Side-chain replacements in an antibody Fv modelled against thioredoxin

The target is thioredoxin: MEIIILGSGCPNCRKLEENAKKAAAELKIKAKFSKITDYAKMAEYGISATPALVIDGEVVLSGTYSSAQAIKEILGDYI

The starting Fv, numbered sequentially along each chain: VH: QVQLQQSGAELVRPGTSVKVSCKASGYGSTSHTMEWIKQRPGQGLEWIGVIASVNDFTNYNEKFRVKATLTADKSSSTAYMQLSSLTSDDSAVYFCARRRGFYWGQGTLVTVSA VL: DIVMTQAAPSVPVTPGESVSISCRSSKSLDSSDGETQLFWFLQRPGQSPQVLIYRVSNRYSGVPDRFSGSGSGTAFTLRISRVEAEDVGVYYCMQRHRTPGTFGSGTRLEIK

Structure prediction before any mutation:
């Protein structure tokens, strides 16, 4: 599973990343995490706001972070 | 097993709106993303968008961003798609799908007729 | 948008024979984790689409092993060996590498 955090490294970006890692660990998912801060690369995902969460190439969250439990529920659809 | 039950067929006039529902039921139905797909007669499938009911996040195919509005009611496990400013090009079967297409609803026929 | 092309709109087949259905993408679907998001669906007459193959080559639960998928980059193939009457329908490839997810135009499998 490929999990990408889109954003500039702001506090909400760090919270989103932390919660996504916690959610993946709780589900025992083998995930490759990466971060993208380059605007040109972020534009390839069509987002309008950061931070954003991308799972297997699909944007599933944009413009805020979410709790680890909420991300865990979303990740369940990608297993 | 997840089951997706869609609302019944709609016959509507141009310029109006229609709202299609999709109710999820079954074991393990805690998943929270619902996708919508359009199929016109004799044509292929088009991805409309997705809603994550956990936080009501929506992501649309830009082609449908003005046409379609996706909503969800987590308490009833029901997702909705509203189509606005209907034209004959909107006449199609509309499917909801869960788990990235592992589960599909039965489809809802929308017919736009003058 | 990534365009998915299925060059053959239909393929006639005699029961018991094998067939291959081709799908090409306008961009590489290679991903950093090696899990290419290319899917195959079957839509039988009067039914909703159903998933056959996910991530290029993985058969969904209950799909017979006579269905197999292969490919990488921009070129993908669904192979159906020993075709049966129940295999009649339209086969779609779909990419989920980038939003919006896109489908091929479909290939109808017909019994001669």
């Amino acid at each position: 599973m490929e999990i990408i955090i889109l954003g500039s490294g702001c506090p909400n970006c760090r919270k989103l990343e932390e919660n996504a890692k916690k959610a993946a660990a709780e589900l025992k998912i083998k995930a490759k995490f990466s971060k993208i801060t380059d605007y040109a690369k972020m534009a390839e995902y069509g987002i309008s706001a950061t931070p954003a969460l991308v799972i297997d190439g699909e944007v599933v969250l944009s413009g805020t972070y979410s709790s680890a439990q909420a991300i865990k529920e979303i990740l369940g659809d990608y297993i | 097993q997840v089951q997706l039950q869609q609302s019944g067929a709609e016959l509507v006039r141009p310029g109006t709106s229609v709202k299609v529902s999709c109710k999820a039921s079954g074991y393990g139905s805690t998943s929270h993303t619902m996708e919508w797909i359009k199929q016109r007669p004799g044509q292929g499938l088009e991805w409309i968008g997705v809603i994550a009911s956990v936080n009501d996040f929506t992501n649309y195919n830009e082609k449908f961003r003005v046409k379609a509005t996706l909503t969800a009611d987590k308490s009833s496990s029901t997702a909705y798609m509203q189509l606005s400013s209907l034209t004959s090009d909107d006449s199609a079967v509309y499917f909801c799908a869960r788990r990235r297409g592992f589960y599909w609803g039965q489809g809802t026929l929308v017919t736009v007729s003058a | 948008d990534i365009v998915m092309t299925q060059a053959a709109p239909s393929v006639p087949v005699t029961p018991g024979e094998s067939v291959s259905i081709s799908c090409r993408s306008s961009k590489s679907l290679d991903s950093s984790d090696g899990e290419t998001q290319l899917f195959w669906f079957l839509q039988r007459p009067g039914q909703s689409p159903q998933v056959l193959i996910y991530r290029v080559s993985n058969r969904y639960s209950g799909v017979p092993d006579r269905f197999s998928g292969s490919g990488s980059g921009t070129a993908f193939t669904l192979r159906i060996s020993r075709v049966e009457a129940e295999d009649v329908g339209v086969y779609y490839c779909m990419q989920r590498h980038r939003t919006p997810g896109t489908f091929g135009s479909g290939t109808r499998l017909e019994i001669k």

All structures and binding effects described here are computed, and none is measured.

Introduced into the binder, VH F57->I/VH R99->K/VL S32->T/VL R98->Y gives a lower predicted affinity. VH I57 trades target V59 for target S62, and VH K99 still lies against target D77 but lacks the arginine's hydrogen bond to the I79 backbone. (Residues without a VH or VL label belong to the target.) VL T32 loses the hydrogen bonds to E2 and K32, and VL Y98 leaves Y45. No single loss can be blamed, and the starting design remains the incumbent.

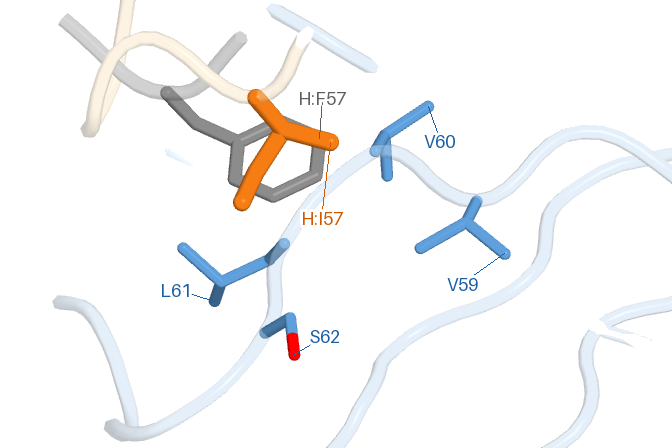
VH F57->I beside V59, V60, L61 and S62, with the old side chain gray, the new one orange and target residues blue. Each close-up shows one of several predicted models, with close polar atoms joined by dashes; a bond that most other predictions lack is treated as absent in the text.

With VL S31->G, affinity will probably stay put. The serine only grazes E2 and the glycine makes no lasting contact, so little appears to depend on this side chain. Serine is retained.

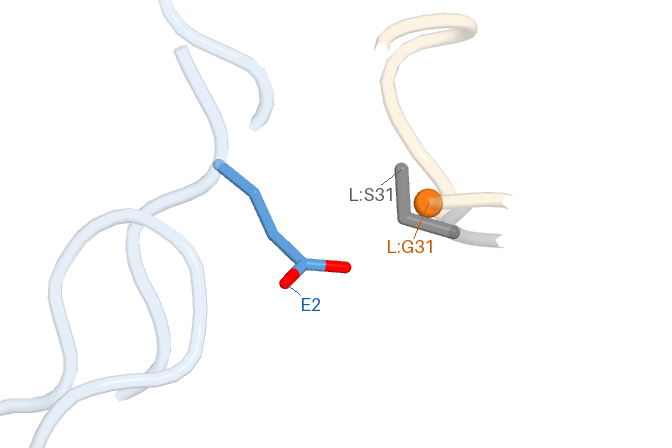
VL S31->G near E2.

If we introduce VH F57->V/VH N59->M/VH R100->Y/VL R98->W, we see much looser predicted binding. No reliable pose emerges, so the new contacts are unknown. The discarded variant shrinks the ring covering V59, V60 and L61, removes the charge that pairs VH R100 with D56 and E58, and replaces the arginine bonded to Y45. VH N59 had only brushed V59.

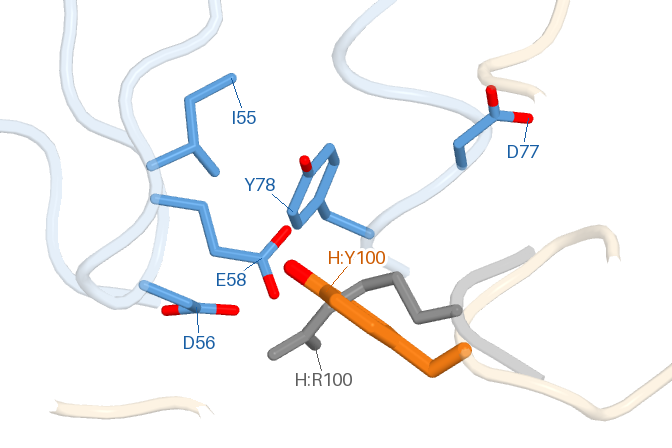
VH R100->Y laid onto the earlier pose, with D56, E58, D77 and Y78.

For VH S31->E/VH F57->M/VL S32->D/VL R96->T, predicted binding deteriorates sharply relative to the incumbent. Again the complex cannot be placed with confidence. Carboxylates replace serines that bonded to the acidic D77 and E2, so repulsion is plausible, but the VH F57 ring and the salt bridge from VL R96 to E58 disappear too. Nothing is carried forward.

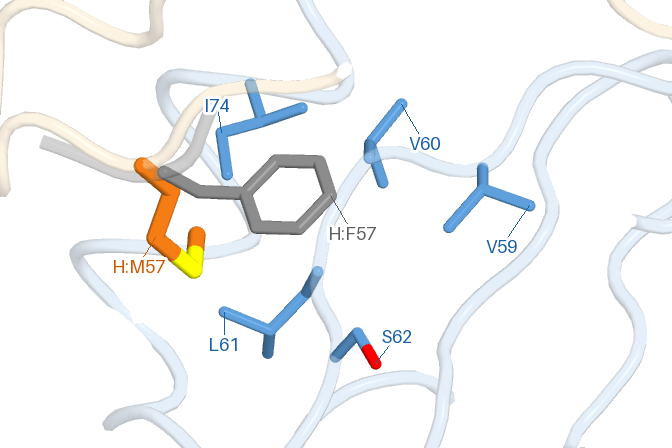
VH F57->M laid onto the earlier pose, with V59, V60, L61, S62 and I74.

Introduced alone, VL T99->Q improves the predicted affinity. The threonine in CDR-L3 only skims G57, E58 and V59, whereas glutamine rests against E58 and hydrogen-bonds to the V59 backbone. Its longer side chain probably brings the amide within reach of an available backbone group on this strand. This variant becomes the incumbent.

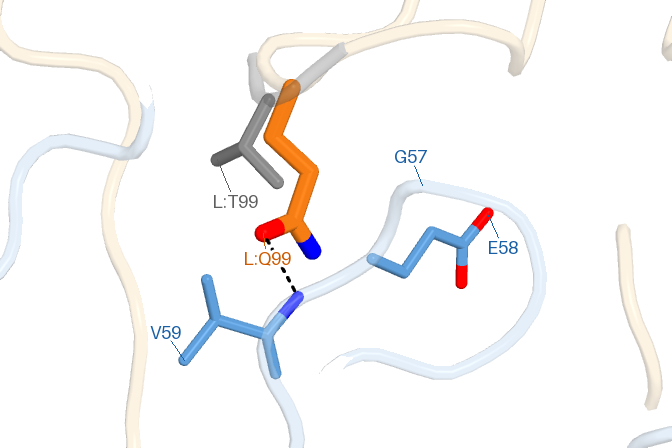
VL T99->Q beside G57, E58 and V59.

In the event of VL R96->S, affinity will probably decrease. The arginine forms a salt bridge with E58, while the short, neutral serine makes only glancing contact with D56 and G57. In this background nothing evidently compensates for the lost charge pair, and arginine stays.

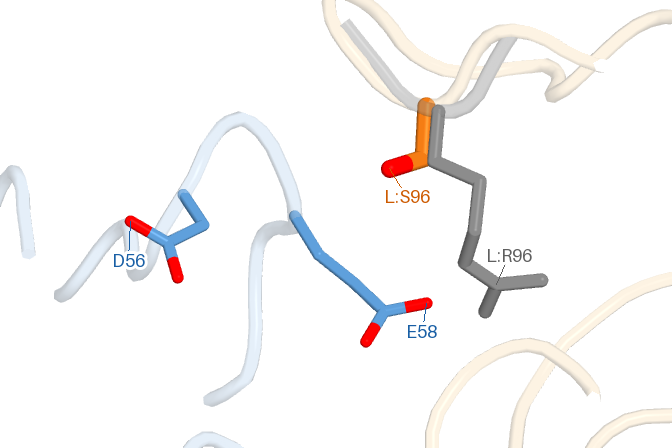
VL R96->S beside D56 and E58.

If we introduce VH A52->T/VH D56->G/VL H97->R/VL G101->L, the prediction is tighter binding. VH T52 reaches the helix residue I74 and VL L101 packs against E58, both from previously unengaged positions. VL R97 forms a salt bridge with E2, where histidine only brushed D56 and G57. VH position 56 has no stable contact either way, although removing an acid may suit this acidic surface. The credit cannot be divided, and all four replacements enter the incumbent.

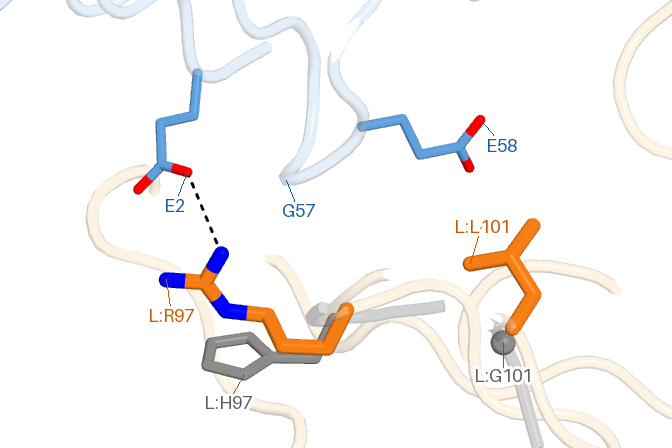
VL H97->R and VL G101->L with E2, G57 and E58.

For VH T30->S, predicted binding is essentially unchanged. Neither residue holds a contact with the target, which probably explains why the methyl group is dispensable. The incumbent keeps threonine.

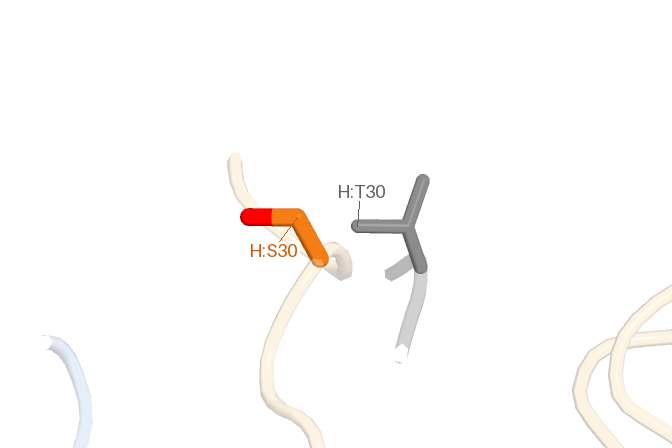
VH T30->S, with the old binder laid onto the new pose and no target residue near enough to draw.

Introduced into the incumbent, VH F57->K severely compromises the predicted affinity. The phenylalanine in CDR-H2 covers the strand from V59 to S62, and with lysine no dependable pose is found. This isolated replacement suggests that the largely hydrophobic patch needs a broad nonpolar partner and accommodates a flexible, charged one poorly. Phenylalanine stays.

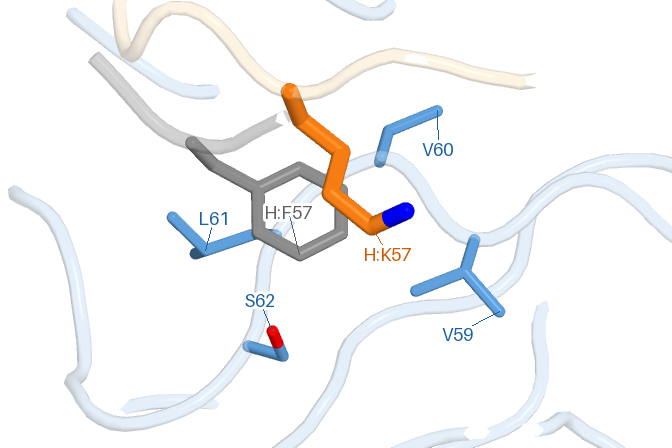
VH F57->K beside V59, V60, L61 and S62.

With VH H32->S/VH V54->S/VL D33->Y/VL Q99->L, affinity will probably fall steeply. VH S32 gains packing on E73, but VH S54 keeps only A70 and loses I74. VL Y33 lies against I4 and I36, abandoning the aspartate's hydrogen bonds to the M1 and E2 backbone, and VL L99 has no amide to bond with V59. The pose shifts, apparently having lost several anchors together, and the variant is dropped.

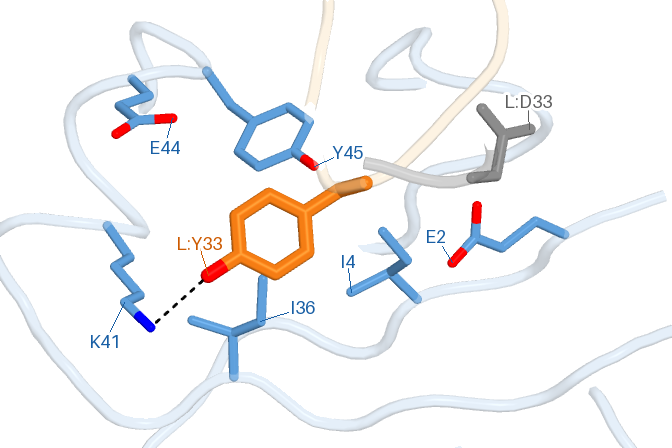
VL D33->Y with E2, I4, I36 and Y45, the old binder laid onto the new pose.

If we introduce VH S31->A/VH F57->L/VL S32->R/VL R55->M, modelled binding is much looser. VH A31 rests on E73, and VL position 55 stays out of contact. VH L57 retains only L61 of the strand patch, while VL R32 pairs with E44 instead of bonding to E2 and K32. The salt bridges from VH R100 to E58 and from VL R97 to E2 also vanish. Reduced strand coverage may contribute, but it is not isolated here. The incumbent stands.

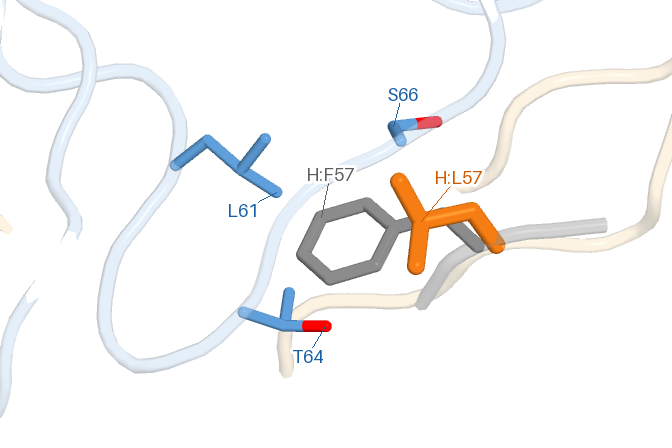
VH F57->L with L61, T64 and S66, the old binder laid onto the new pose.

For VH R99->Q, predicted binding deteriorates greatly. This CDR-H3 arginine hydrogen-bonds to the G76 backbone in the incumbent, whereas glutamine bonds to E58 and lies against Y78. The neighbouring VH R100 meanwhile loses its hold on D56, E58 and Y78. The loop is left without salt bridges to these acids, which a neutral amide probably cannot make up for. Arginine is kept.

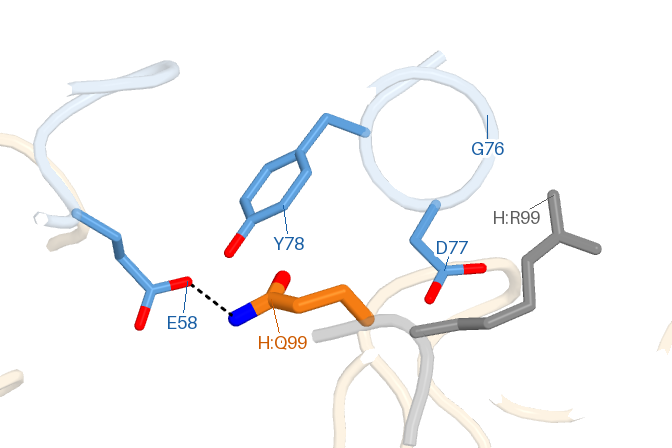
VH R99->Q with E58, G76, D77 and Y78.

Introduced together, VH H32->Y/VH R100->Y/VL R96->K/VL R97->Y give a reduced predicted affinity. VH Y32 remains peripheral, VH Y100 engages D77 through backbone hydrogen bonds and packing, and VL K96 bonds to the D56 backbone and lies against E58. VL Y97 only grazes G57. The arginines' salt bridges to D56, E58 and E2 are all gone, which may outweigh the new contacts. The variant is not retained.

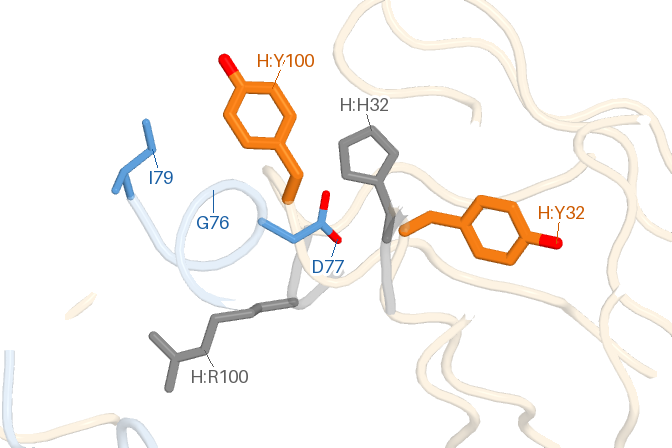
VH R100->Y and VH H32->Y with G76, D77 and I79, the old binder laid onto the new pose.

In the event of VH R100->G/VL S32->T/VL R96->M/VL R98->S, affinity will probably decrease markedly. VH G100 leaves the target, VL M96 gives up E58, and VL S98 loses the arginine's salt bridge to E44 and its packing on Y45. VL T32 holds E2 but not K32. Stripping so much positive charge from an acidic interface is a likely cause, despite a new salt bridge from VH R98 to D77. The incumbent is unchanged.

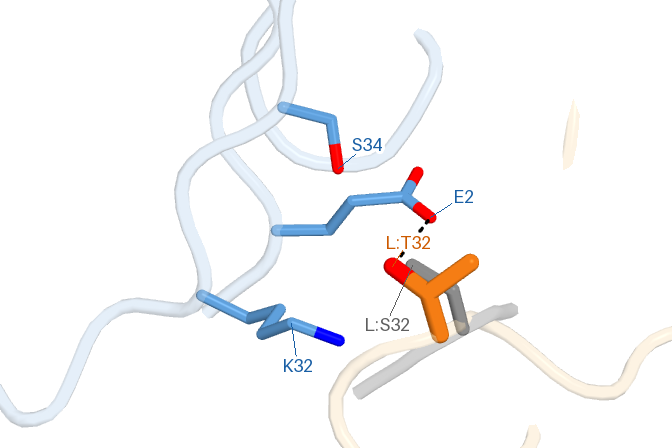
VL S32->T with E2, K32 and S34.

If we introduce VL R96->S into the present incumbent, we see tighter predicted binding. Serine again forfeits the salt bridge to E58, but this time VH R99 takes it over and packs against Y78. VH R100 leaves D56, E58 and Y78 and forms a backbone-to-backbone hydrogen bond with D77. The same replacement was unfavorable before the four-residue change that brought in VL R97 and VL L101, so its benefit seems to depend on a background in which CDR-H3 can rearrange. This variant becomes the incumbent.

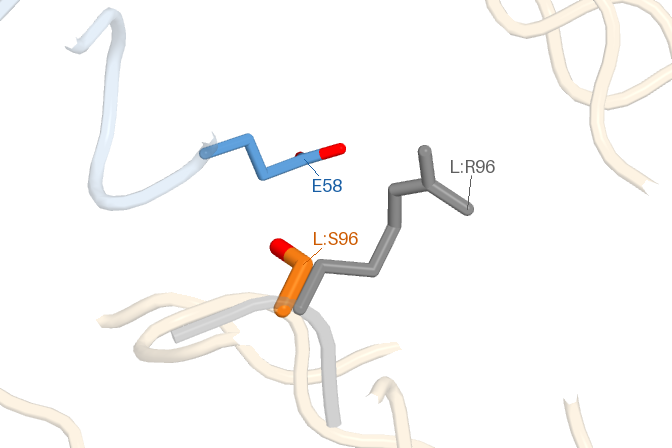
VL R96->S beside E58.

For VH R99->N, predicted binding deteriorates relative to the new incumbent. Asparagine bonds to the D77 backbone and lies against D77 and Y78, but cannot supply the salt bridge to E58. VH R100 returns to D56 and releases D77. As with glutamine, a shorter neutral side chain appears unable to preserve the loop's arrangement, and arginine stays.

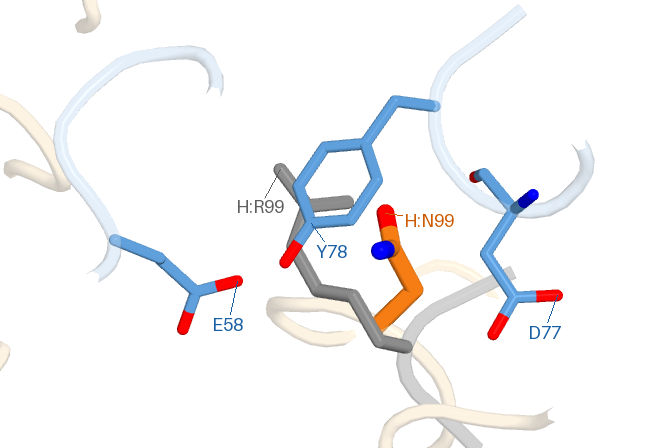
VH R99->N with E58, D77 and Y78.

Introduced alone, VL S32->R leaves the predicted affinity about the same. Arginine preserves the backbone hydrogen bonds to E2 and K32, loses the serine's side-chain bond to E2 and adds one to S34. The backbone probably does much of the work here, so the replacement need not explain the earlier loss in which it took part. Serine is retained.

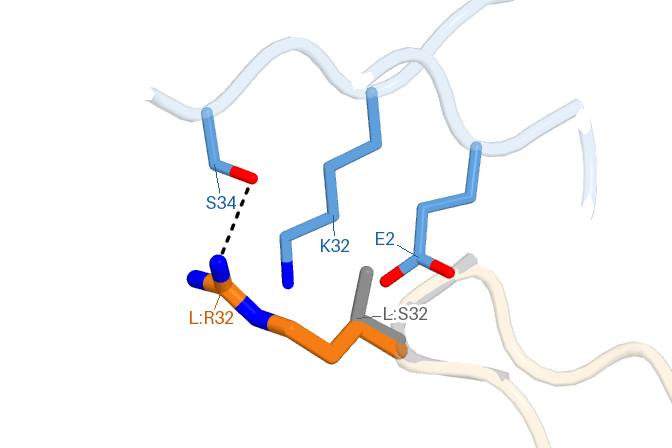
VL S32->R with E2, K32 and S34.

With VL R98->Y, affinity will probably decrease. The arginine lies against Y45, whereas tyrosine only brushes G57, and VL S31 also loses its packing on E2. A long, flexible cation seems better suited than a rigid ring to reaching Y45 beside the acidic E44. The incumbent stands.

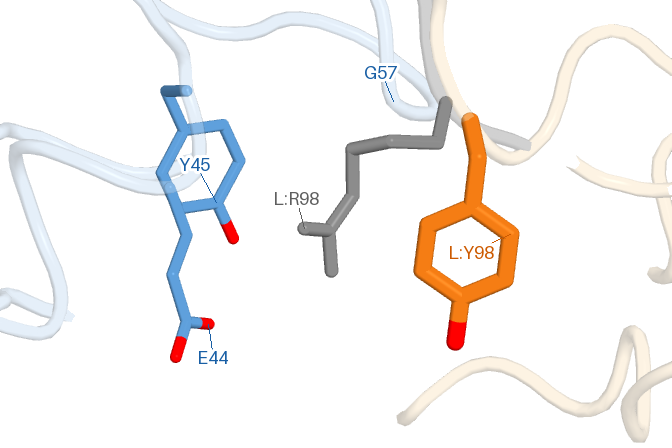
VL R98->Y with E44, Y45 and G57.

The best design overall carries VH A52->T/VH D56->G/VL R96->S/VL H97->R/VL T99->Q/VL G101->L. Its interface is modelled with confidence, and its predicted binding is far stronger than that of the starting Fv.

Its sequence is: VH: QVQLQQSGAELVRPGTSVKVSCKASGYGSTSHTMEWIKQRPGQGLEWIGVITSVNGFTNYNEKFRVKATLTADKSSSTAYMQLSSLTSDDSAVYFCARRRGFYWGQGTLVTVSA VL: DIVMTQAAPSVPVTPGESVSISCRSSKSLDSSDGETQLFWFLQRPGQSPQVLIYRVSNRYSGVPDRFSGSGSGTAFTLRISRVEAEDVGVYYCMQSRRQPLTFGSGTRLEIK

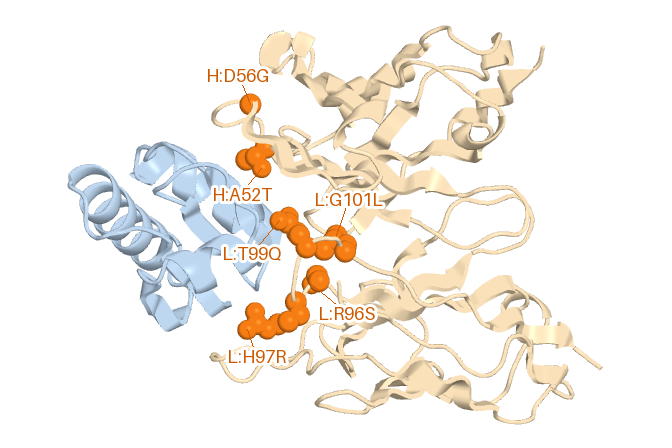
The final complex, with the target pale blue, the binder pale orange and side chains that differ from the start as orange spheres.

Against this target, the predictions favor a nonpolar core surrounded by well-placed cations and hydrogen bonds. VH F57 supplies an aromatic ring for V59, V60 and L61, with the small branched VH T52 and VH V54 covering the helix at I74 and A70. Arginine is favored at VH 99 for E58 and Y78, and at VL 98 for Y45. VL Q99 provides an amide for the V59 backbone, while VL R97 pairing with E2 and VL L101 resting on E58 are supported only as part of a group. VH T33 and VH R100 hold D77, and VL S32 and VL D33 anchor the target's N-terminus, largely through backbone hydrogen bonds.

The predictions disfavor lysine at VH 57, neutral amides at VH 99, tyrosine at VL 98 and the removal of several arginines at once. Smaller nonpolar residues at VH 57 also fare poorly, though only tested in combination. More positive charge is not always preferred: a small serine is favored at VL 96, but only in the background where VH R99 takes over E58.